# A helical minibinder against a cupin domain-containing protein

The starting design was a 67-residue minibinder with two helices and an acidic tail, set against a cupin domain-containing protein from Pseudomonadota. Its first helix met the target mainly at either end, while its second lay along a largely nonpolar surface.

Target sequence: MAMVGTELKALRTRRGLGLRELAARSGVSHSAISLIERERMSPSVDTLGAILGALGTTLSSFFAELESGQPSRPFYRADELVEIGRPDRVSYRLVGMDYPNRRMLMLAERYAPGAATEASVTHRAEEAGIVTRGAVEVTVGERQAVLRAGDAYYFDSQQPHRFRNVDPGVSEIVSAITPPTY

Starting binder: NPLIRSLRAYIRELRRELARVQEDGSAEEVAEVFIELKAAKGLLRFAKREARRRGGDDDDDDDDDDD

Structure prediction before any mutation:
Amino acid sequence: MAMVGTELKALRTRRGLGLRELAARSGVSHSAISLIERERMSPSVDTLGAILGALGTTLSSFFAELESGQPSRPFYRADELVEIGRPDRVSYRLVGMDYPNRRMLMLAERYAPGAATEASVTHRAEEAGIVTRGAVEVTVGERQAVLRAGDAYYFDSQQPHRFRNVDPGVSEIVSAITPPTY
Amino acid sequence: NPLIRSLRAYIRELRRELARVQEDGSAEEVAEVFIELKAAKGLLRFAKREARRRGGDDDDDDDDDDD
């Protein structure tokens, strides 16, 4: 069973850092880090965060490693998808929130009548999707098309883009983005 | 136990931030806060199990699995 201090020491060792260097980078004293690693002192979340930041990682990645050794699961039920959008406007339900070291972002998207994404957005990714229900107007740069069930898109997300539901009912998209933007 | 206590406070802060970004933030901002909140909750459960295994009941034994 992994412990916080033991895993922290393993991470530091893997990165090839001595306690002095980690102390300098994190602002946490050499002795405090040593006591934490030996399970003689429990850190605050702020202290843990400072150490992890100096090691180039995050709290979420660190916790995922603490749970490492559990097999990844290949199946998700509909109620296990995680809502990260607004259910009454543009809903985004994320597949595999708990999948370790994800290299893609996959979403079940649902657009209420009249709903649209915010003004044109960009990010460093490519994205693709298939409309599975209804009709969605997709704008990419200066190009625009209405996509209906069965139609698809694929584009570089650095181009400004916007999606608008033009069906009188609900429209749905299954989409993928790589790399994951979060 | 400072990890447990600070995690409870951090989780409360993250819940307030989640409510705020759900109202007026982007989906990316919501996802970022949600991921951090889940990690903090998971670490809290882990820390509580570790504290009990090491032979002591922690006085911060309030239920914190509410969503």

The beginning of helix 1 sat against target Ser42 to Val45, and the turn between the helices reached target Arg86. Helix 2 ran from target Val82, Ile84 and Met97, past Leu59 and Phe63, to the target's N-terminus.

All structures were computed, and each change in binding reflects how a structure prediction model rated the interface, with nothing measured. Each round made substitutions in the baseline, the best binder up to that point.

## The start of helix 1 and the face of helix 2

Round 1 combined L3V and F46W. In helix 1, Leu3 had touched target Val45 and shared a backbone hydrogen bond with target Pro43. In helix 2, Phe46 had rested against target Ala2, Met3, Val4 and Leu66. Predicted binding was greatly reduced, and the variant could not be placed reliably. Tryptophan may have been too large, or β-branched valine poorly suited to the helix. The starting design remained the baseline.

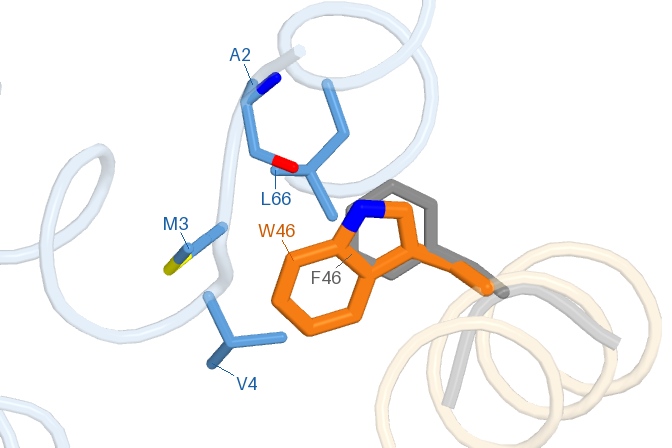
F46W, overlaid on the earlier pose near target Ala2, Met3, Val4 and Leu66, with the old side chain gray, the new one orange and target residues blue. Here and below, any dashes link polar atoms that lie close in one sampled model; some don't hold up in repeat predictions, and the text doesn't count them.

Round 2 changed the same phenylalanine with F46H and added F34W, where Phe34 had contacted target Val82 and Met97. The pair was predicted to improve binding and entered the baseline. Trp34 kept those contacts and reached target Ile84, while His46 touched target Met1 and Leu66 and hydrogen-bonded to the backbone of target Ala2. Binder Gln22 also gained contacts along target Ile84 to Arg86. Either a broader ring on the nonpolar patch or a polar ring beside exposed backbone could have helped.

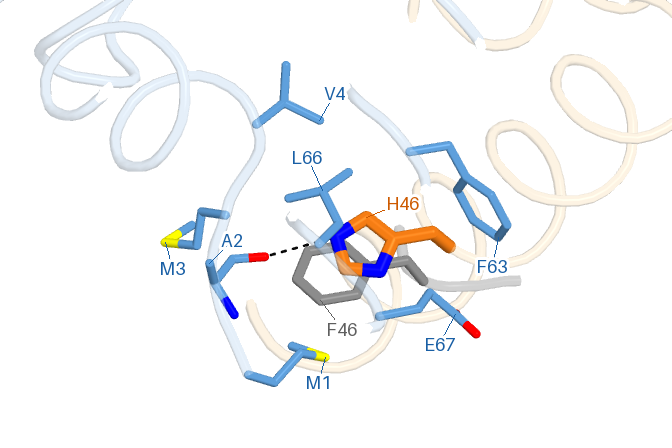
F46H with target Met1 to Val4, Phe63 and Leu66.

Round 3 tried P2R and S26D. Binder Pro2 had leaned on target Ser42, and Ser26, in the turn, had grazed target Tyr92 and Thr117. Predicted binding was essentially unchanged, so the baseline stood. Arg2 extended along target Ser42 to Ser44, whereas Asp26 found no lasting partner. New contacts from binder Ala27 and Ala31 may have offset those lost by Gln22.

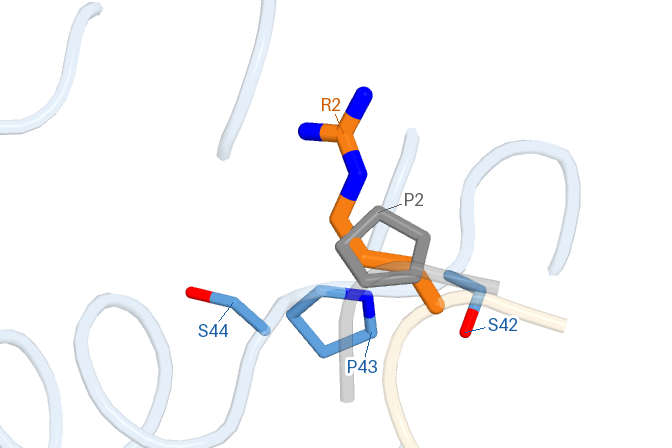
P2R beside target Ser42, Pro43 and Ser44.

In round 4, L7F and A39V enlarged a leucine that had touched target Val45 and an alanine that had touched target Ser60. They were predicted to impair binding and were dropped. Phe7 still met target Val45, and Val39 met target Leu59 and Phe63, but the binder's hydrogen bonds to target Ser42 and Pro43 disappeared. The added bulk may have nudged the start of helix 1 out of place.

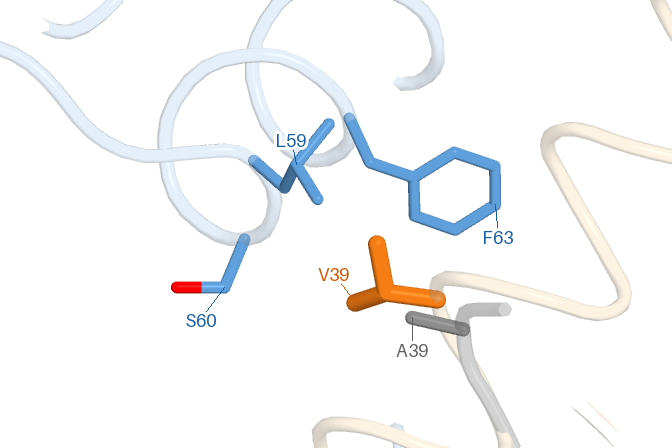
A39V with target Leu59, Ser60 and Phe63.

Round 5 made L3M and Y10F in helix 1, where Leu3 had bonded to the backbone of target Pro43 and Tyr10 had covered target Val45. Predicted binding was reduced, and neither was kept. Met3 retained the bond and contacted target Val4, Pro43 and Leu48, while Phe10 added target Leu59. These richer local contacts did not explain the result, although binder Gln22 and Ala31 lost packing elsewhere.

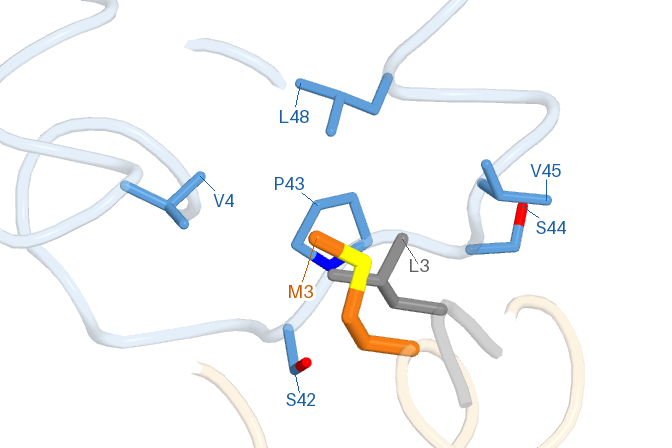
L3M among target Val4, Pro43, Val45 and Leu48.

Round 6 introduced S6Y and E50Y. Binder Ser6 had nestled against target Ser44 and Val45, hydrogen-bonding to the latter's backbone. Binder Glu50 had touched target Met3 and bonded to the backbone of target Val4, near the like charge of target Glu39. The variant was predicted to impair binding severely and was discarded. No dependable pose emerged, perhaps because a bulky ring could not replace a polar group so close to the target's backbone.

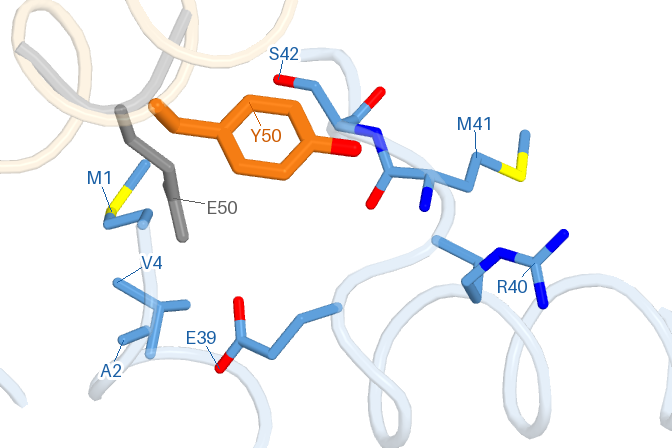
E50Y near target Met1, Val4 and Glu39 to Ser42.

Round 7 paired G42L with R54N in helix 2. Gly42 had only brushed target Phe63, while Arg54 had touched target Met3 and formed a salt bridge with target Glu39. With predicted binding reduced, the baseline was retained. Leu42 settled against target Phe63, but Asn54 lost the salt bridge and scarcely reached target Met3. That loss, along with contacts lost by binder Gln22, may have outweighed the new packing.

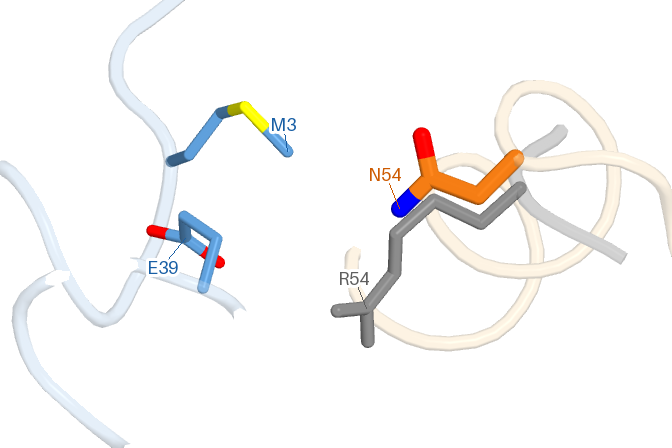
R54N with target Met3 and Glu39.

## Around the turn and the helix ends

Round 8 brought Q22W and R53K. Gln22, late in helix 1, had hydrogen-bonded to the backbone of target Ile84 and Gly85 and lain against target Arg86. Arg53, late in helix 2, had skimmed target Met1. Predicted binding was sharply reduced, with no trustworthy placement, and the pair was set aside. Since lysine preserved the charge at a marginal contact, the likelier cause was tryptophan, whose rigid ring could not mimic glutamine's amide.

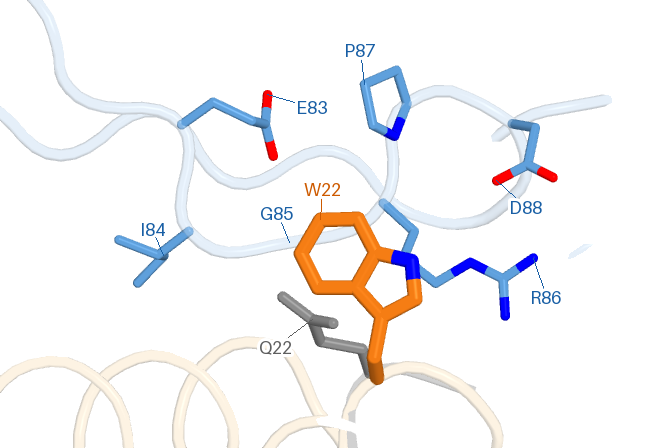
Q22W, overlaid on the earlier pose, beside target Glu83 to Asp88.

Round 9 placed E32P and I35M early in helix 2. Glu32 had lightly touched target Thr181 and Tyr182, and Ile35 had rested on target Met97 and Tyr182. Predicted binding stayed about the same, and neither was adopted. Pro32 made no persistent contact, while Met35 met target Met97 and Asp98 and bonded through its backbone to target Ser60. These contacts may have balanced losses at binder Gln22.

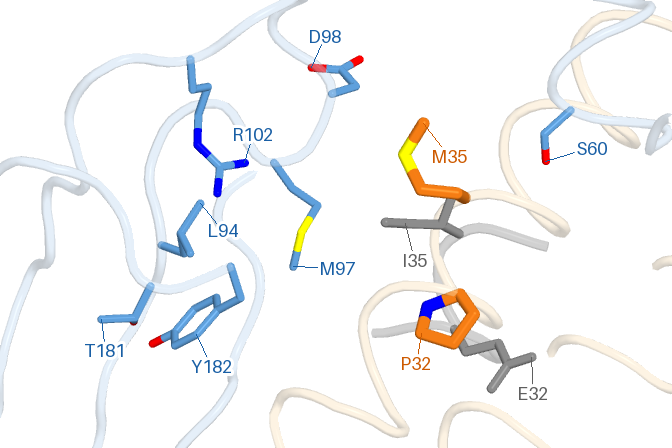
I35M and E32P with target Ser60, Met97, Asp98, Thr181 and Tyr182.

Round 10 combined Q22R, R53A and G55D. In the binder, Gln22 had held the target's Ile84 to Arg86 segment, Arg53 had grazed target Met1, and Gly55 had lacked a regular partner. Predicted binding was improved, and all three were carried forward. Arg22 hydrogen-bonded to the backbone of target Glu83, while Ala53 and Asp55 stayed peripheral. Around the turn, the backbones of Glu23 and Gly25 bonded to target Arg86 and Ala27 met target Ile84, although other contacts went, including Glu23's salt bridge to target Arg86. A better-seated turn was a plausible cause, but no substitution was tested alone.

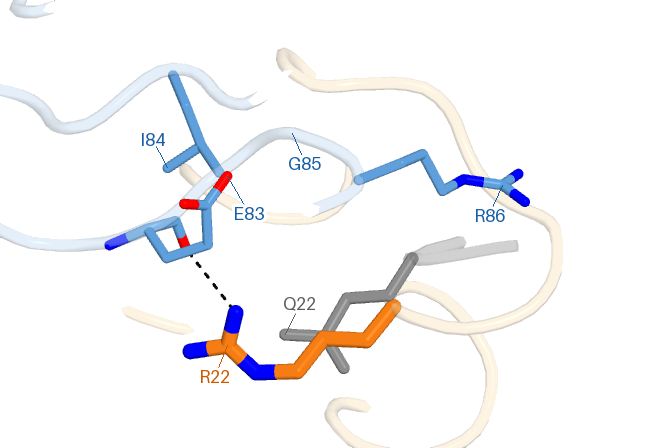
Q22R alongside target Glu83 to Arg86.

## The binder's N-terminus and the length of helix 2

Round 11 tested N1D and A9P. Binder Asn1 had hydrogen-bonded to target Ser42, and Ala9 had made no consistent contact. Together they were predicted to improve binding, giving a new baseline. Asp1 kept the bond and Pro9 remained off the interface, so the contacts offered no explanation, and proline usually strains a helix.

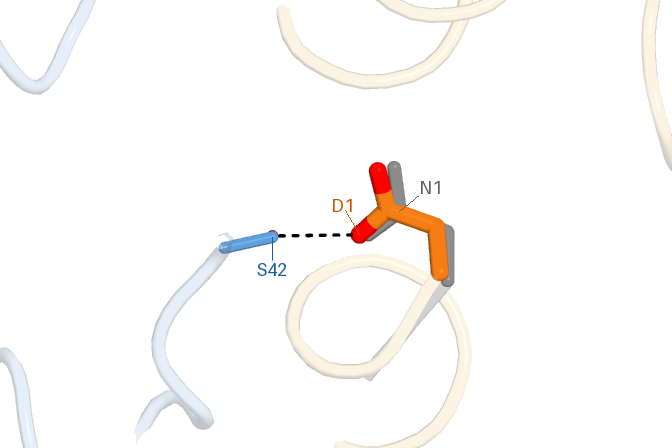
N1D next to target Ser42.

Round 12 made P2A and S6R, where Pro2 had touched target Ser42 and Ser6 had fitted against target Ser44 and Val45. Predicted binding was greatly reduced, and both were rejected. Ala2 kept only glancing contact. Arg6 formed a salt bridge with target Asp46 but lost the packing and backbone hydrogen bond at target Val45, suggesting that a close fit mattered more here than a charge pair.

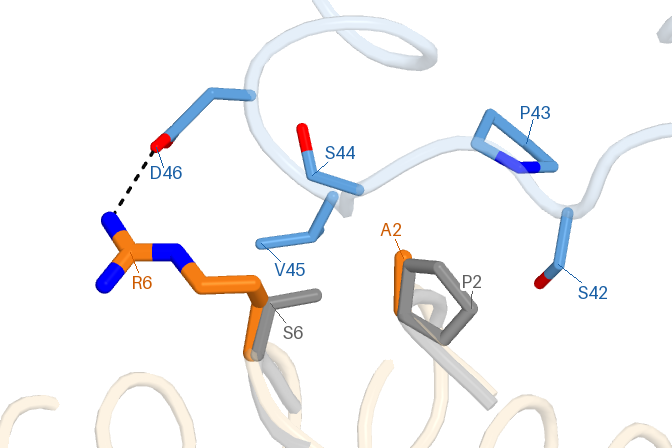
S6R and P2A with target Ser42 to Asp46.

Round 13 altered helix 2 with G42L, H46D and R49E. Gly42 had brushed target Phe63, His46 had engaged target Met1, Ala2 and Leu66, and Arg49 had lain against target Met1. The set was predicted to impair binding greatly and was not retained. The binder had no reliable position. Possibly the new carboxylates suited this largely nonpolar patch poorly, although Leu42 could also have contributed.

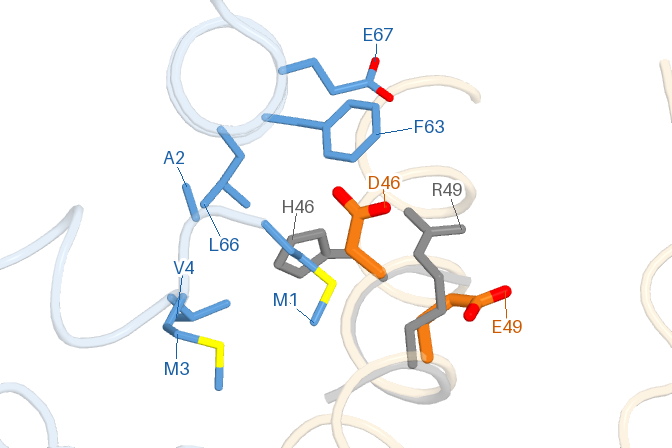
H46D and R49E, overlaid on the earlier pose, near target Met1 to Val4 and Leu66.

In round 14, S6W replaced the serine bonded to target Val45, and A27I replaced an alanine touching target Ile84. Predicted binding was much reduced, leaving the baseline in place. Ile27 added target Tyr92 and Tyr182, but Trp6 held no stable contact, and binder Pro2, Leu7 and His46 lost interactions. As with tyrosine and arginine, a large residue at position 6 probably disturbed the seating of helix 1.

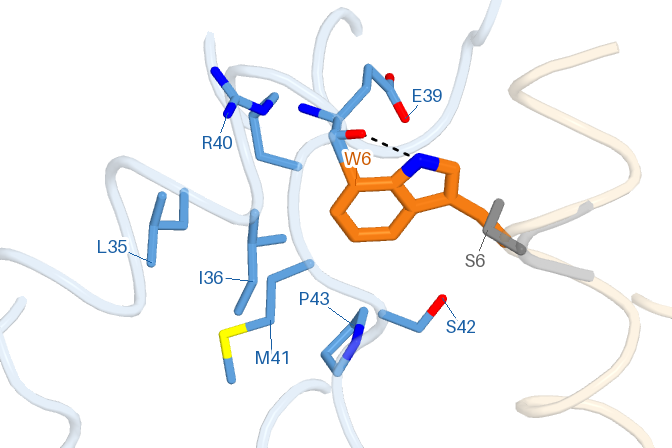
S6W, with the old binder overlaid on the new pose, near target Leu35, Ile36 and Glu39 to Pro43.

Round 15 combined L7A, V30A and A39S. Binder Leu7 had contacted target Val45, Val30 had met target Ile84, and Ala39 had sat against target Ser60 and Phe63. This variant was predicted to impair binding strongly and was dropped. Ala7 and Ala30 hardly reached their partners, Ser39 kept only target Ser60, and binder Arg22 and Glu23 lost their hydrogen bonds. Removing nonpolar bulk likely loosened both helices, despite new contacts from binder Glu28.

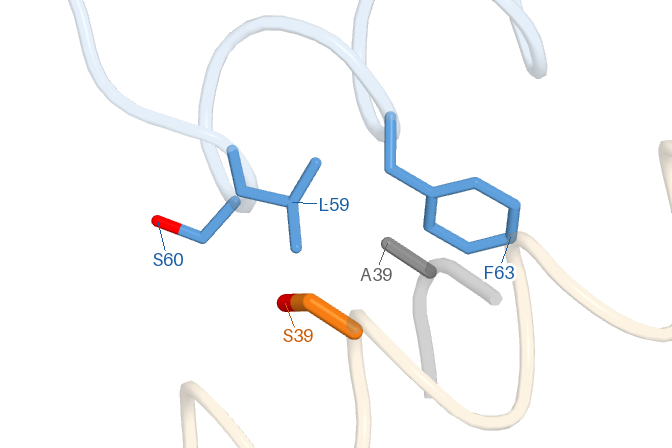
A39S beside target Leu59, Ser60 and Phe63.

Round 16 tried A40S and E50D. Binder Ala40 had grazed target Leu59, while Glu50 had touched target Met1, Met3 and Val4 and bonded to the backbone of Val4. Predicted binding was reduced, so neither was kept. Ser40 remained marginal, but Asp50 retained only target Met3, and binder Arg49 left target Met1. Aspartate, with the same charge but one methylene fewer, was probably too short to make the hydrogen bond.

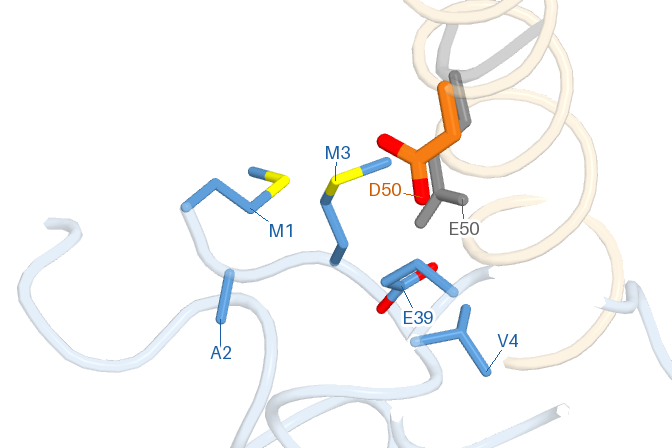
E50D with target Met1 to Val4 and Glu39.

Round 17 introduced L3A, K38M and E50I. Binder Leu3 had engaged target Pro43 and Val45, Lys38 had touched target Asp98, and Glu50 had held the target's N-terminal segment. The combination was predicted to impair binding severely and was discarded. Ala3 and Ile50 made only faint contacts, Met38 made none that lasted, and binder Asp1 and Pro2 lost their hold on target Ser42. The binder had plausibly lost its anchors at the neighboring ends of both helices.

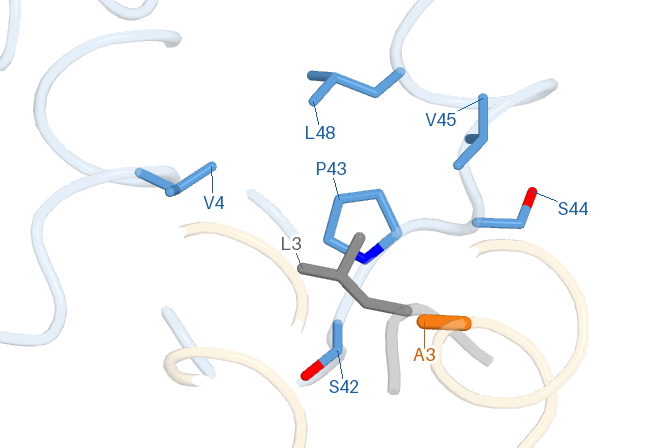
L3A near target Val4, Ser42 to Val45 and Leu48.

Round 18 made E29Q and K38S in helix 2, where Glu29 had lacked a steady partner and Lys38 had lain against target Asp98. Predicted binding was improved, and both joined the baseline. Neither Gln29 nor Ser38 contacted the target consistently, so the contacts left the gain unexplained, though they suggested that the lysine was dispensable.

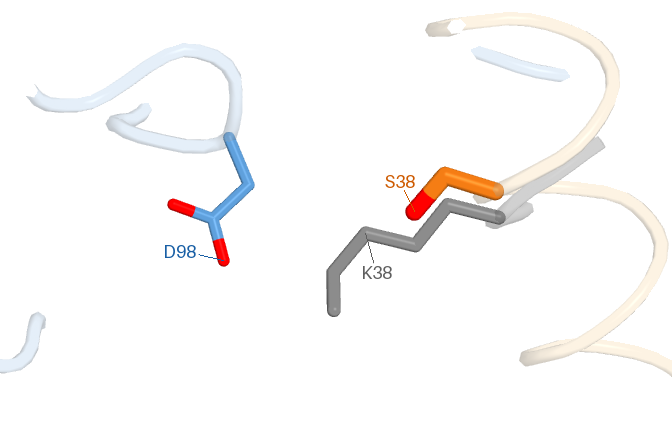
K38S beside target Asp98.

## The whole interface

The best design came from round 18 and carried N1D, A9P, Q22R, E29Q, F34W, K38S, F46H, R53A and G55D. Its predicted binding was greatly improved over the start, and its interface was modelled with confidence.

Final binder: DPLIRSLRPYIRELRRELARVREDGSAEQVAEVWIELSAAKGLLRHAKREARARDGDDDDDDDDDDD

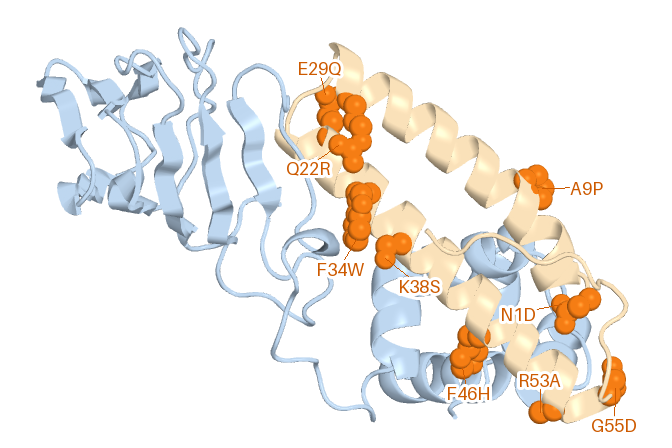
The final complex, with the target pale blue, the binder pale orange and side chains that differ from the start as orange spheres.

Against target Ser42 to Val45, the predictions favored a hydrogen-bonding residue at binder position 1, leucines at 3 and 7, a small serine at 6 and tyrosine at 10. Near the turn, they favored a flexible polar residue at 22, such as arginine, able to reach the target's backbone.

Along helix 2, they favored nonpolar Val30, Trp34 and Ile35 over target Val82, Ile84 and Met97, and a small Ala39 beside Leu43, which was never varied, at target Phe63. At the target's N-terminus, binder His46 and Glu50 combined packing with hydrogen bonds to backbone, and arginine was preferred to asparagine at 54.

The predictions argued against bulk at binder position 6, tryptophan at 22 or 46, acidic residues at 46 and 49, shorter side chains at 3, 7 or 30, and replacing Glu50. Because substitutions always came in groups, each preference remained an inference.